Interviewer: The target is the cell division protein BolA from Gammaproteobacteria, and its partner is a 91-residue minibinder.

Target sequence: MDTNQVKQLLEADLPDCSFEVKSEHVAGDGGHYEIHAVGECFGELSRVKAQQLVMRCIAKQIASNEIHAVHIRTYTQQQWNSYQGNQS

Starting binder: SERKLRKLKKILKNLKKLYKEAKEAGLSKIYINLVLAAMSFAKSEIKEEEQNPEDEEDVSFIVNFNVRGKITTVEITEKGTEAFKKALSKL

Where do they meet?

Designer: The site spans BolA's sheet and the neighboring helices and loops. The binder's first strand makes backbone hydrogen bonds with target His68 and Val70, while its second helix lies across target Glu24, Tyr33, His71 and Arg73. All the structures and binding outcomes here are computed, not measured.

Interviewer: Each round is compared with the parent, the best design so far. What happens with binder phenylalanine 65 to glutamine?

Designer: It is a large predicted loss. Phe65, on the first strand, rests against target Ala69, whereas the glutamine variant cannot be placed reliably on BolA. A flexible polar side chain may be a poor substitute for the ring's hydrophobic packing.

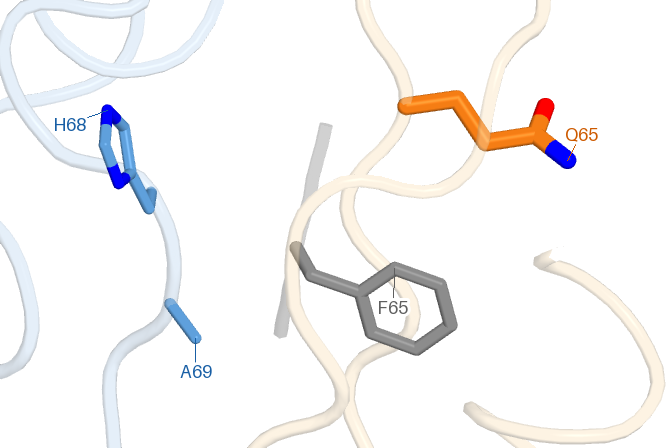
Phenylalanine 65 to glutamine, overlaid on the parent's pose near target His68 and Ala69, with the old side chain gray, the new one orange and target residues blue. These views use one predicted model apiece and draw its polar contacts as dashes; some don't hold up in repeat predictions, and the text doesn't count them.

Interviewer: What about serine 44 to alanine, in the binder's second helix?

Designer: The ranking is essentially unchanged, so the parent stays. Serine hydrogen-bonds to target Glu34, which alanine only grazes. That suggests the bond contributes little, perhaps because water can serve the glutamate equally well.

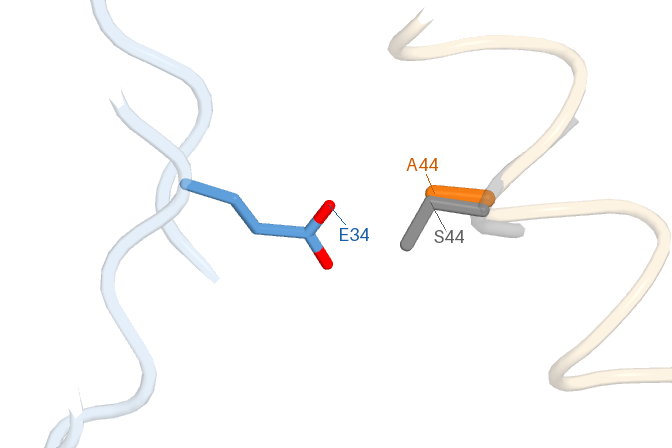
Serine 44 to alanine, beside target Glu34.

Interviewer: And phenylalanine 41 to tyrosine, on the same helix?

Designer: That swap is favored by the calculation and joins the parent. Phenylalanine packs against target Tyr33, Ala69, Val70 and His71. Tyrosine contacts target Glu24, Tyr33, Val70 and His71, and hydrogen-bonds to the backbones of Tyr33 and Ala69. Binder Ile62 also gains a backbone hydrogen bond to target His71. The likely benefit is that the ring keeps its packing role while the added hydroxyl bridges two target strands.

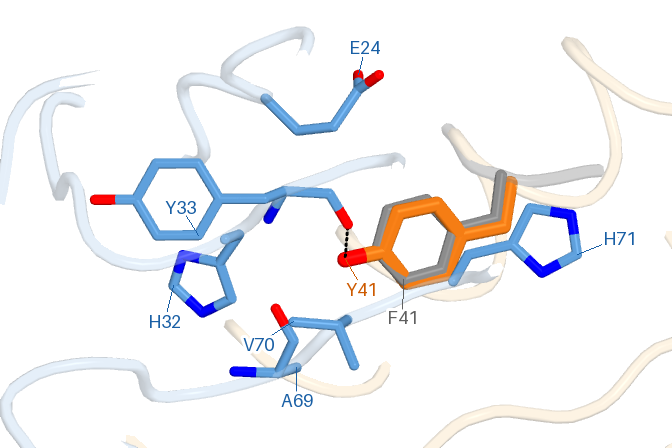
Phenylalanine 41 to tyrosine, among target Glu24, Tyr33, Ala69, Val70 and His71.

Interviewer: How does binder tyrosine 41 to arginine fare?

Designer: It ranks far lower. In place of tyrosine's packing and backbone bonds, there is no dependable binding arrangement. Arginine can donate hydrogen bonds too, but its flexible, charged side chain probably cannot fill this space as a ring does.

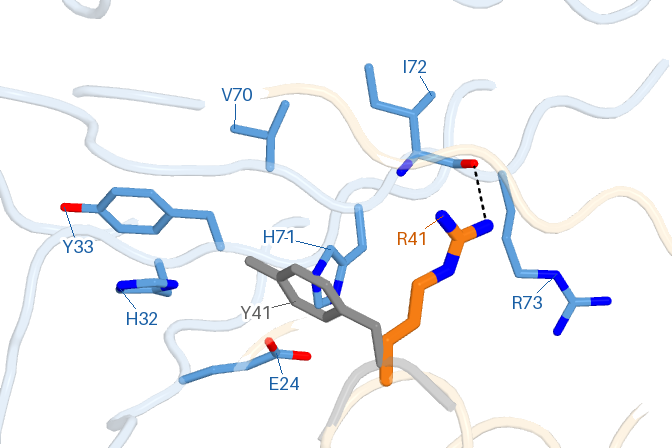
Tyrosine 41 to arginine, near target Glu24, Tyr33, His71 and Arg73.

Interviewer: In a binder loop, what does asparagine 52 to phenylalanine do?

Designer: It comes out about level and is not kept. Asparagine lies against target Tyr83, and phenylalanine extends that contact to Asn86 and Gln87. Those polar residues near the end of the target chain may offer a ring little useful burial.

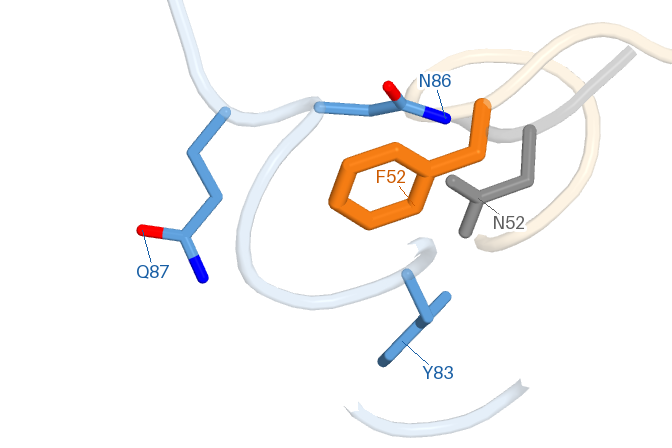
Asparagine 52 to phenylalanine, with target Tyr83, Asn86 and Gln87.

Interviewer: What about asparagine 64 to glutamate, on the binder's first strand?

Designer: It is expected to reduce affinity. Asparagine hydrogen-bonds to target Gln51 and packs against Met55 and Val70. Glutamate retains only the Met55 contact and the backbone pairing with Val70, and binder Ser60 loses its bond to target Arg47. A charge seems poorly suited to this partly hydrophobic patch.

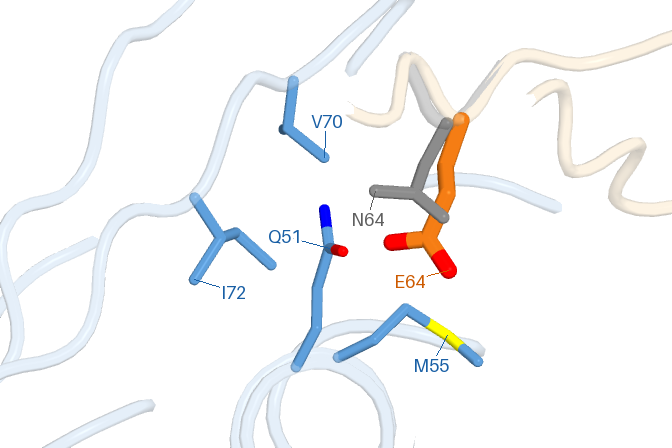
Asparagine 64 to glutamate, near target Gln51, Met55, Val70 and Ile72.

Interviewer: And the binder's isoleucine 62 to valine?

Designer: The calculation has no clear preference, so isoleucine remains. It packs against target Gln51 and makes a backbone bond to His71, while the shorter valine just brushes those residues and Val70. Hydrogen bonds to target Arg47 and Gln51 disappear elsewhere, but binder Lys29 gains a salt bridge to target Asp29, which may compensate.

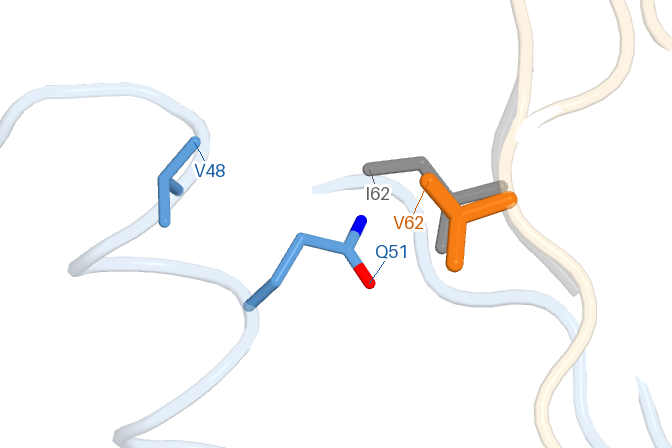
Isoleucine 62 to valine, beside target Val48 and Gln51.

Interviewer: What comes of serine 60 to glutamate, in the loop before that strand?

Designer: The swap is strongly disfavored. Serine hydrogen-bonds to target Arg47, but with glutamate the complex has no trustworthy geometry. Although a salt bridge might seem plausible, opposite charges also need room and alignment, and the longer side chain may lack them.

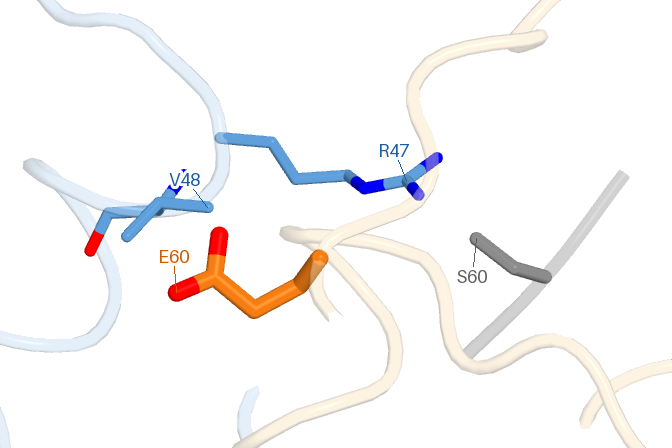
Serine 60 to glutamate, overlaid on the parent's pose near target Arg47 and Val48.

Interviewer: Back on the binder's second helix, how does serine 40 to aspartate rank?

Designer: Lower than the parent. Serine makes a hydrogen bond to target Glu24, and the aspartate variant's placement is uncertain. Replacing a small donor with a larger, negative group could cause both crowding and repulsion next to that glutamate.

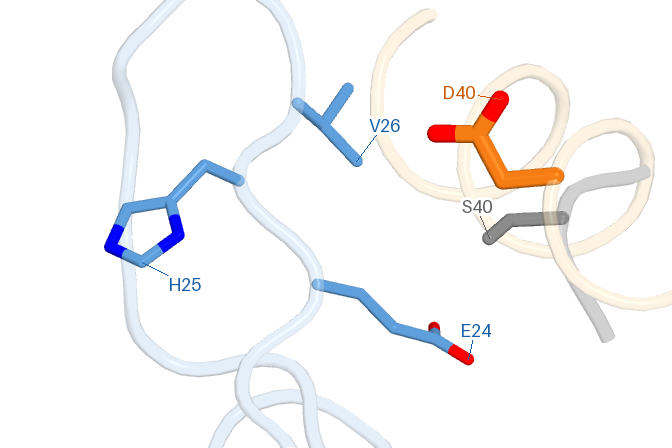
Serine 40 to aspartate, near target Glu24, His25 and Val26.

Interviewer: What about binder asparagine 52 to threonine?

Designer: Predicted binding hardly moves, and the parent stands. The contact with target Tyr83 gives way to a hydrogen bond with Asn86, while binder Glu45 stops packing against target His71. This loop position appears able to trade partners at little cost.

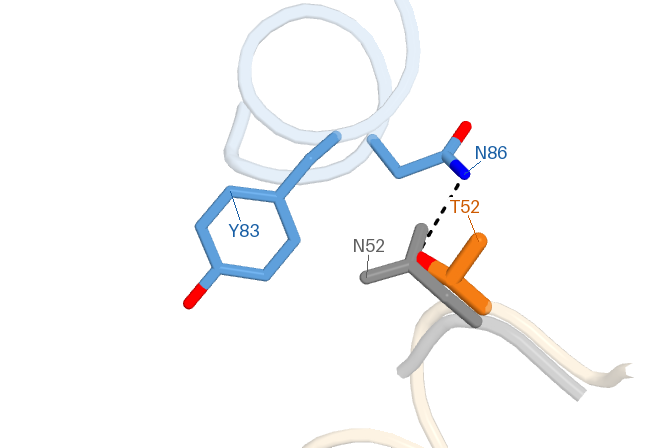
Asparagine 52 to threonine, with target Tyr83 and Asn86.

Interviewer: And its neighbor in the binder, glutamine 51 to glutamate?

Designer: That is neutral in the ranking and is not carried forward. At this end of the second helix, neither side chain holds a persistent target contact, so the added charge presumably has little to act on.

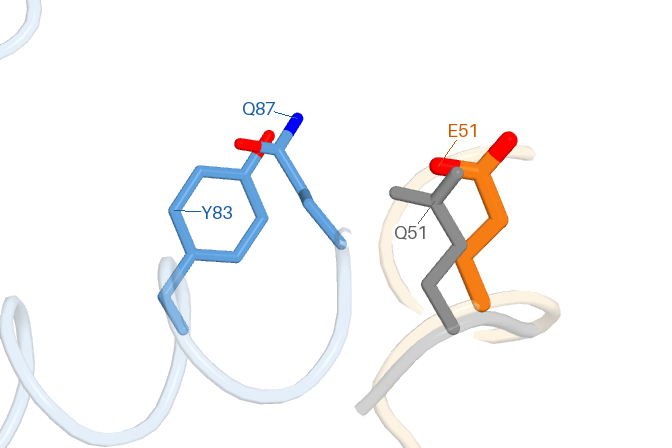
Glutamine 51 to glutamate, with target Tyr83 and Gln87.

Interviewer: How does the round with binder glutamate 56 to aspartate go?

Designer: It roughly ties, leaving the parent in place. This loop glutamate only skims target Arg47, and the shorter aspartate has no lasting contact. Binder Asn66 picks up packing against target Asn65, with no evident benefit.

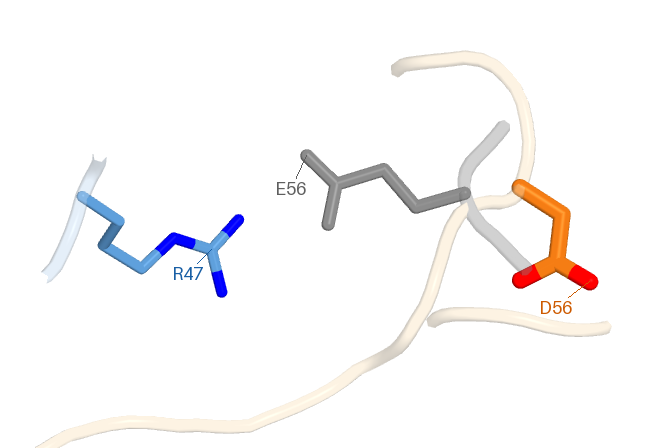
Glutamate 56 to aspartate, with target Arg47.

Interviewer: What does alanine 37 to phenylalanine do in the binder's second helix?

Designer: It brings a predicted loss. Alanine sits against target His32, and phenylalanine also reaches Glu24, Val26, Ala69, Val70 and His71. However, binder Tyr41 loses its packing against target Tyr33 and its bonds to the Tyr33 and Ala69 backbones. The new ring probably competes with the tyrosine one helical turn away, at a cost that the added contacts do not repay.

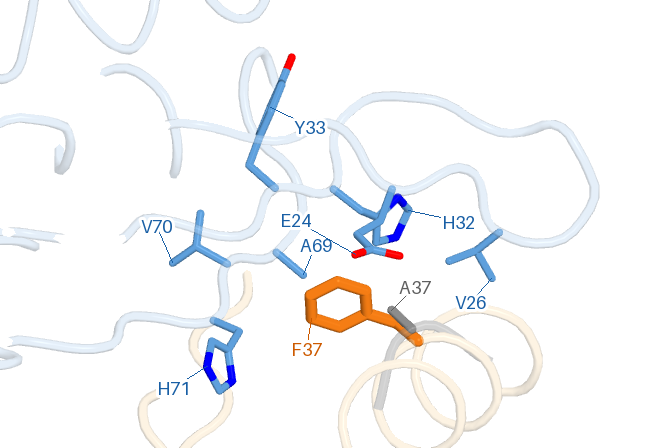
Alanine 37 to phenylalanine, among target Glu24, Val26, His32, Tyr33 and Ala69.

Interviewer: And binder asparagine 64 to phenylalanine?

Designer: This is a large predicted gain, and the variant becomes the parent, with Tyr41 retained. The backbone pairing with target Val70 persists, while packing spreads from target Met55 and Val70 to include Gln51, Gln52 and Ile72.

There are apparent costs. The hydrogen bonds to target Gln51 and Arg47 go, binder Ile62 stops packing against target Gln51, and binder Lys4 comes near the like charge of target Arg47. Covering the hydrophobic surface between BolA's helix and strand probably outweighs these, which also fits glutamate's poorer showing here.

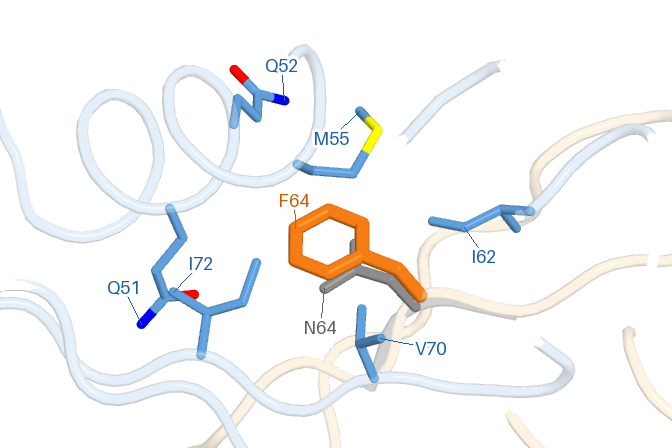
Asparagine 64 to phenylalanine, among target Gln51, Gln52, Met55, Val70 and Ile72.

Interviewer: On this parent, what happens with asparagine 52 to phenylalanine?

Designer: Again the ranking barely shifts, so asparagine stays. The ring adds target Asn86 and Gln87 to the Tyr83 packing but gives up asparagine's hydrogen bond to Asn86. New contacts elsewhere, with target Tyr75 and Ala63, bring no clear net advantage.

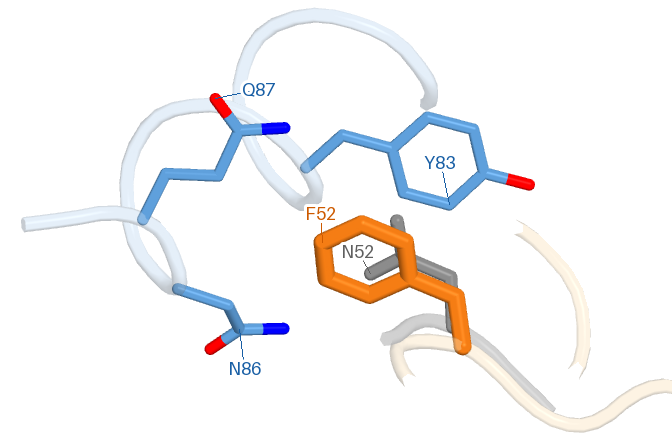
Asparagine 52 to phenylalanine, beside target Tyr83, Asn86 and Gln87.

Interviewer: What about binder phenylalanine 65 to tyrosine?

Designer: It is expected to reduce affinity sharply. Both rings lie against target Ala69, so the contacts do not explain the drop. Since glutamine also fares badly, one possibility is that this position tolerates polar groups poorly.

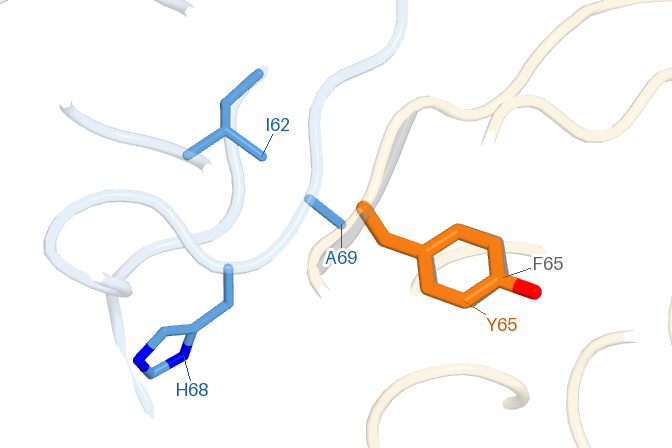
Phenylalanine 65 to tyrosine, near target Ile62, His68 and Ala69.

Interviewer: How does binder serine 40 to threonine compare?

Designer: It ranks far below the parent. Serine bonds to target Glu24, yet threonine, despite also having a hydroxyl, yields no reliable bound structure. Together with aspartate, this points to limited room, though threonine's branched shape may also strain the helix.

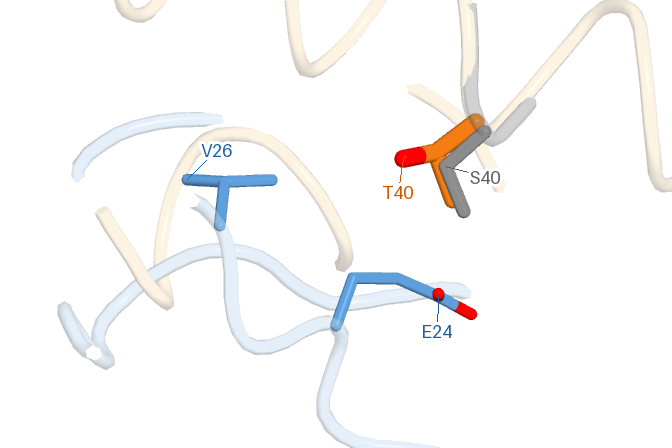
Serine 40 to threonine, overlaid on the parent's pose near target Glu24 and Val26.

Interviewer: And valine 63 to isoleucine, on the binder's first strand?

Designer: The swap is expected to enhance affinity and is carried forward. Valine scarcely reaches target Ala69 and Val70, whereas isoleucine settles against Ala69. Its extra carbon plausibly closes a small gap, although binder Phe64 loses its contact with target Gln52.

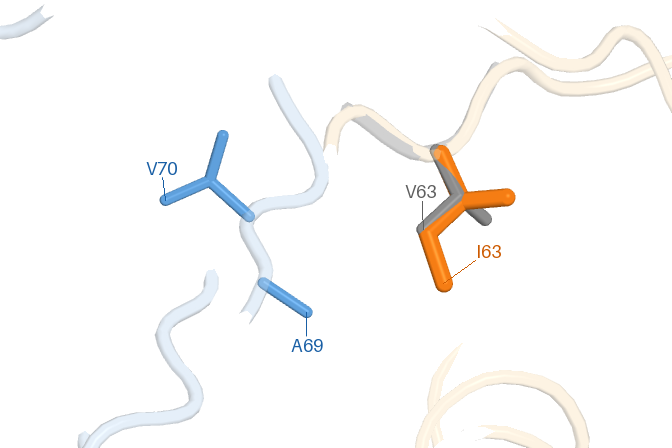
Valine 63 to isoleucine, beside target Ala69 and Val70.

Interviewer: What does asparagine 33 to valine do in the binder's second helix?

Designer: The calculation disfavors it. Both side chains touch target Val26, but only asparagine hydrogen-bonds to target Asp29. Losing that polar link to BolA's loop is the likely cost.

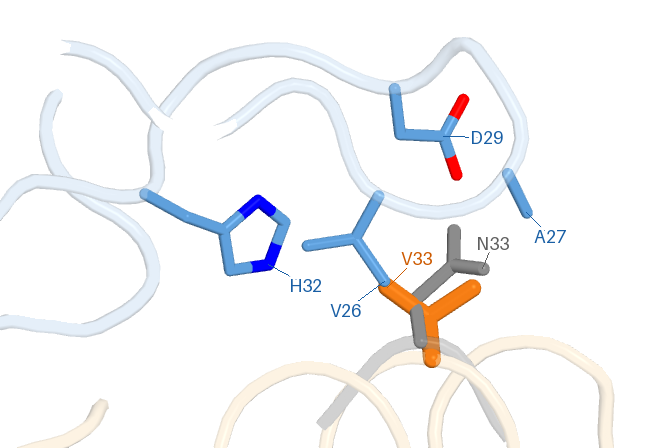
Asparagine 33 to valine, near target Val26, Ala27, Asp29 and His32.

Interviewer: Which design ranks highest overall?

Designer: The one combining phenylalanine 41 to tyrosine, asparagine 64 to phenylalanine and valine 63 to isoleucine. It ranks far above the start, and its interface is predicted with confidence.

Final binder: SERKLRKLKKILKNLKKLYKEAKEAGLSKIYINLVLAAMSYAKSEIKEEEQNPEDEEDVSFIIFFNVRGKITTVEITEKGTEAFKKALSKL

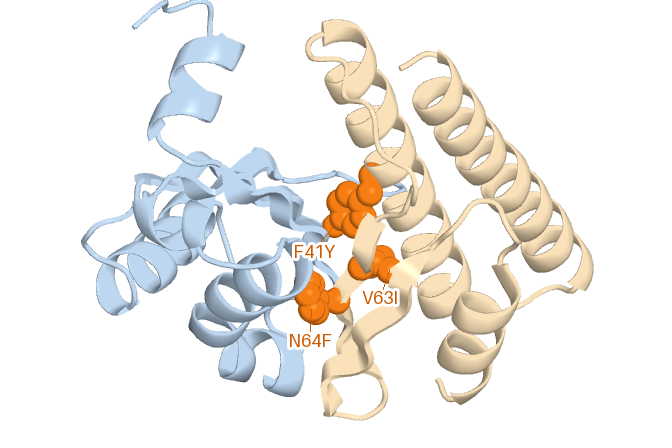
The final complex, with BolA pale blue, the binder pale orange and the side chains that differ from the start as orange spheres.

Interviewer: So what does this target want from a binder?

Designer: The predictions favor a strand that pairs with the backbone of target His68 and Val70 and carries hydrophobic side chains. Binder Phe64 covers target Met55, Val70 and Ile72, while binder Ile63 and Phe65 meet target Ala69. On the helix, they favor Tyr41 for its packing and its bonds to the target backbone, with small residues nearby at binder positions 37 and 40. Binder Ser40 and Asn33 supply hydrogen bonds to target Glu24 and Asp29, respectively. Binder Glu45 and Glu48 form salt bridges with target Arg73, though no swap tests them.

The swaps at binder positions 44, 51, 52, 56 and 62 make little predicted difference. The choices to avoid, by these calculations, are arginine at 41, glutamate at 60 or 64, polar groups at 65, valine at 33, aspartate or threonine at 40, and a bulky ring at 37 that disturbs the contacts of Tyr41.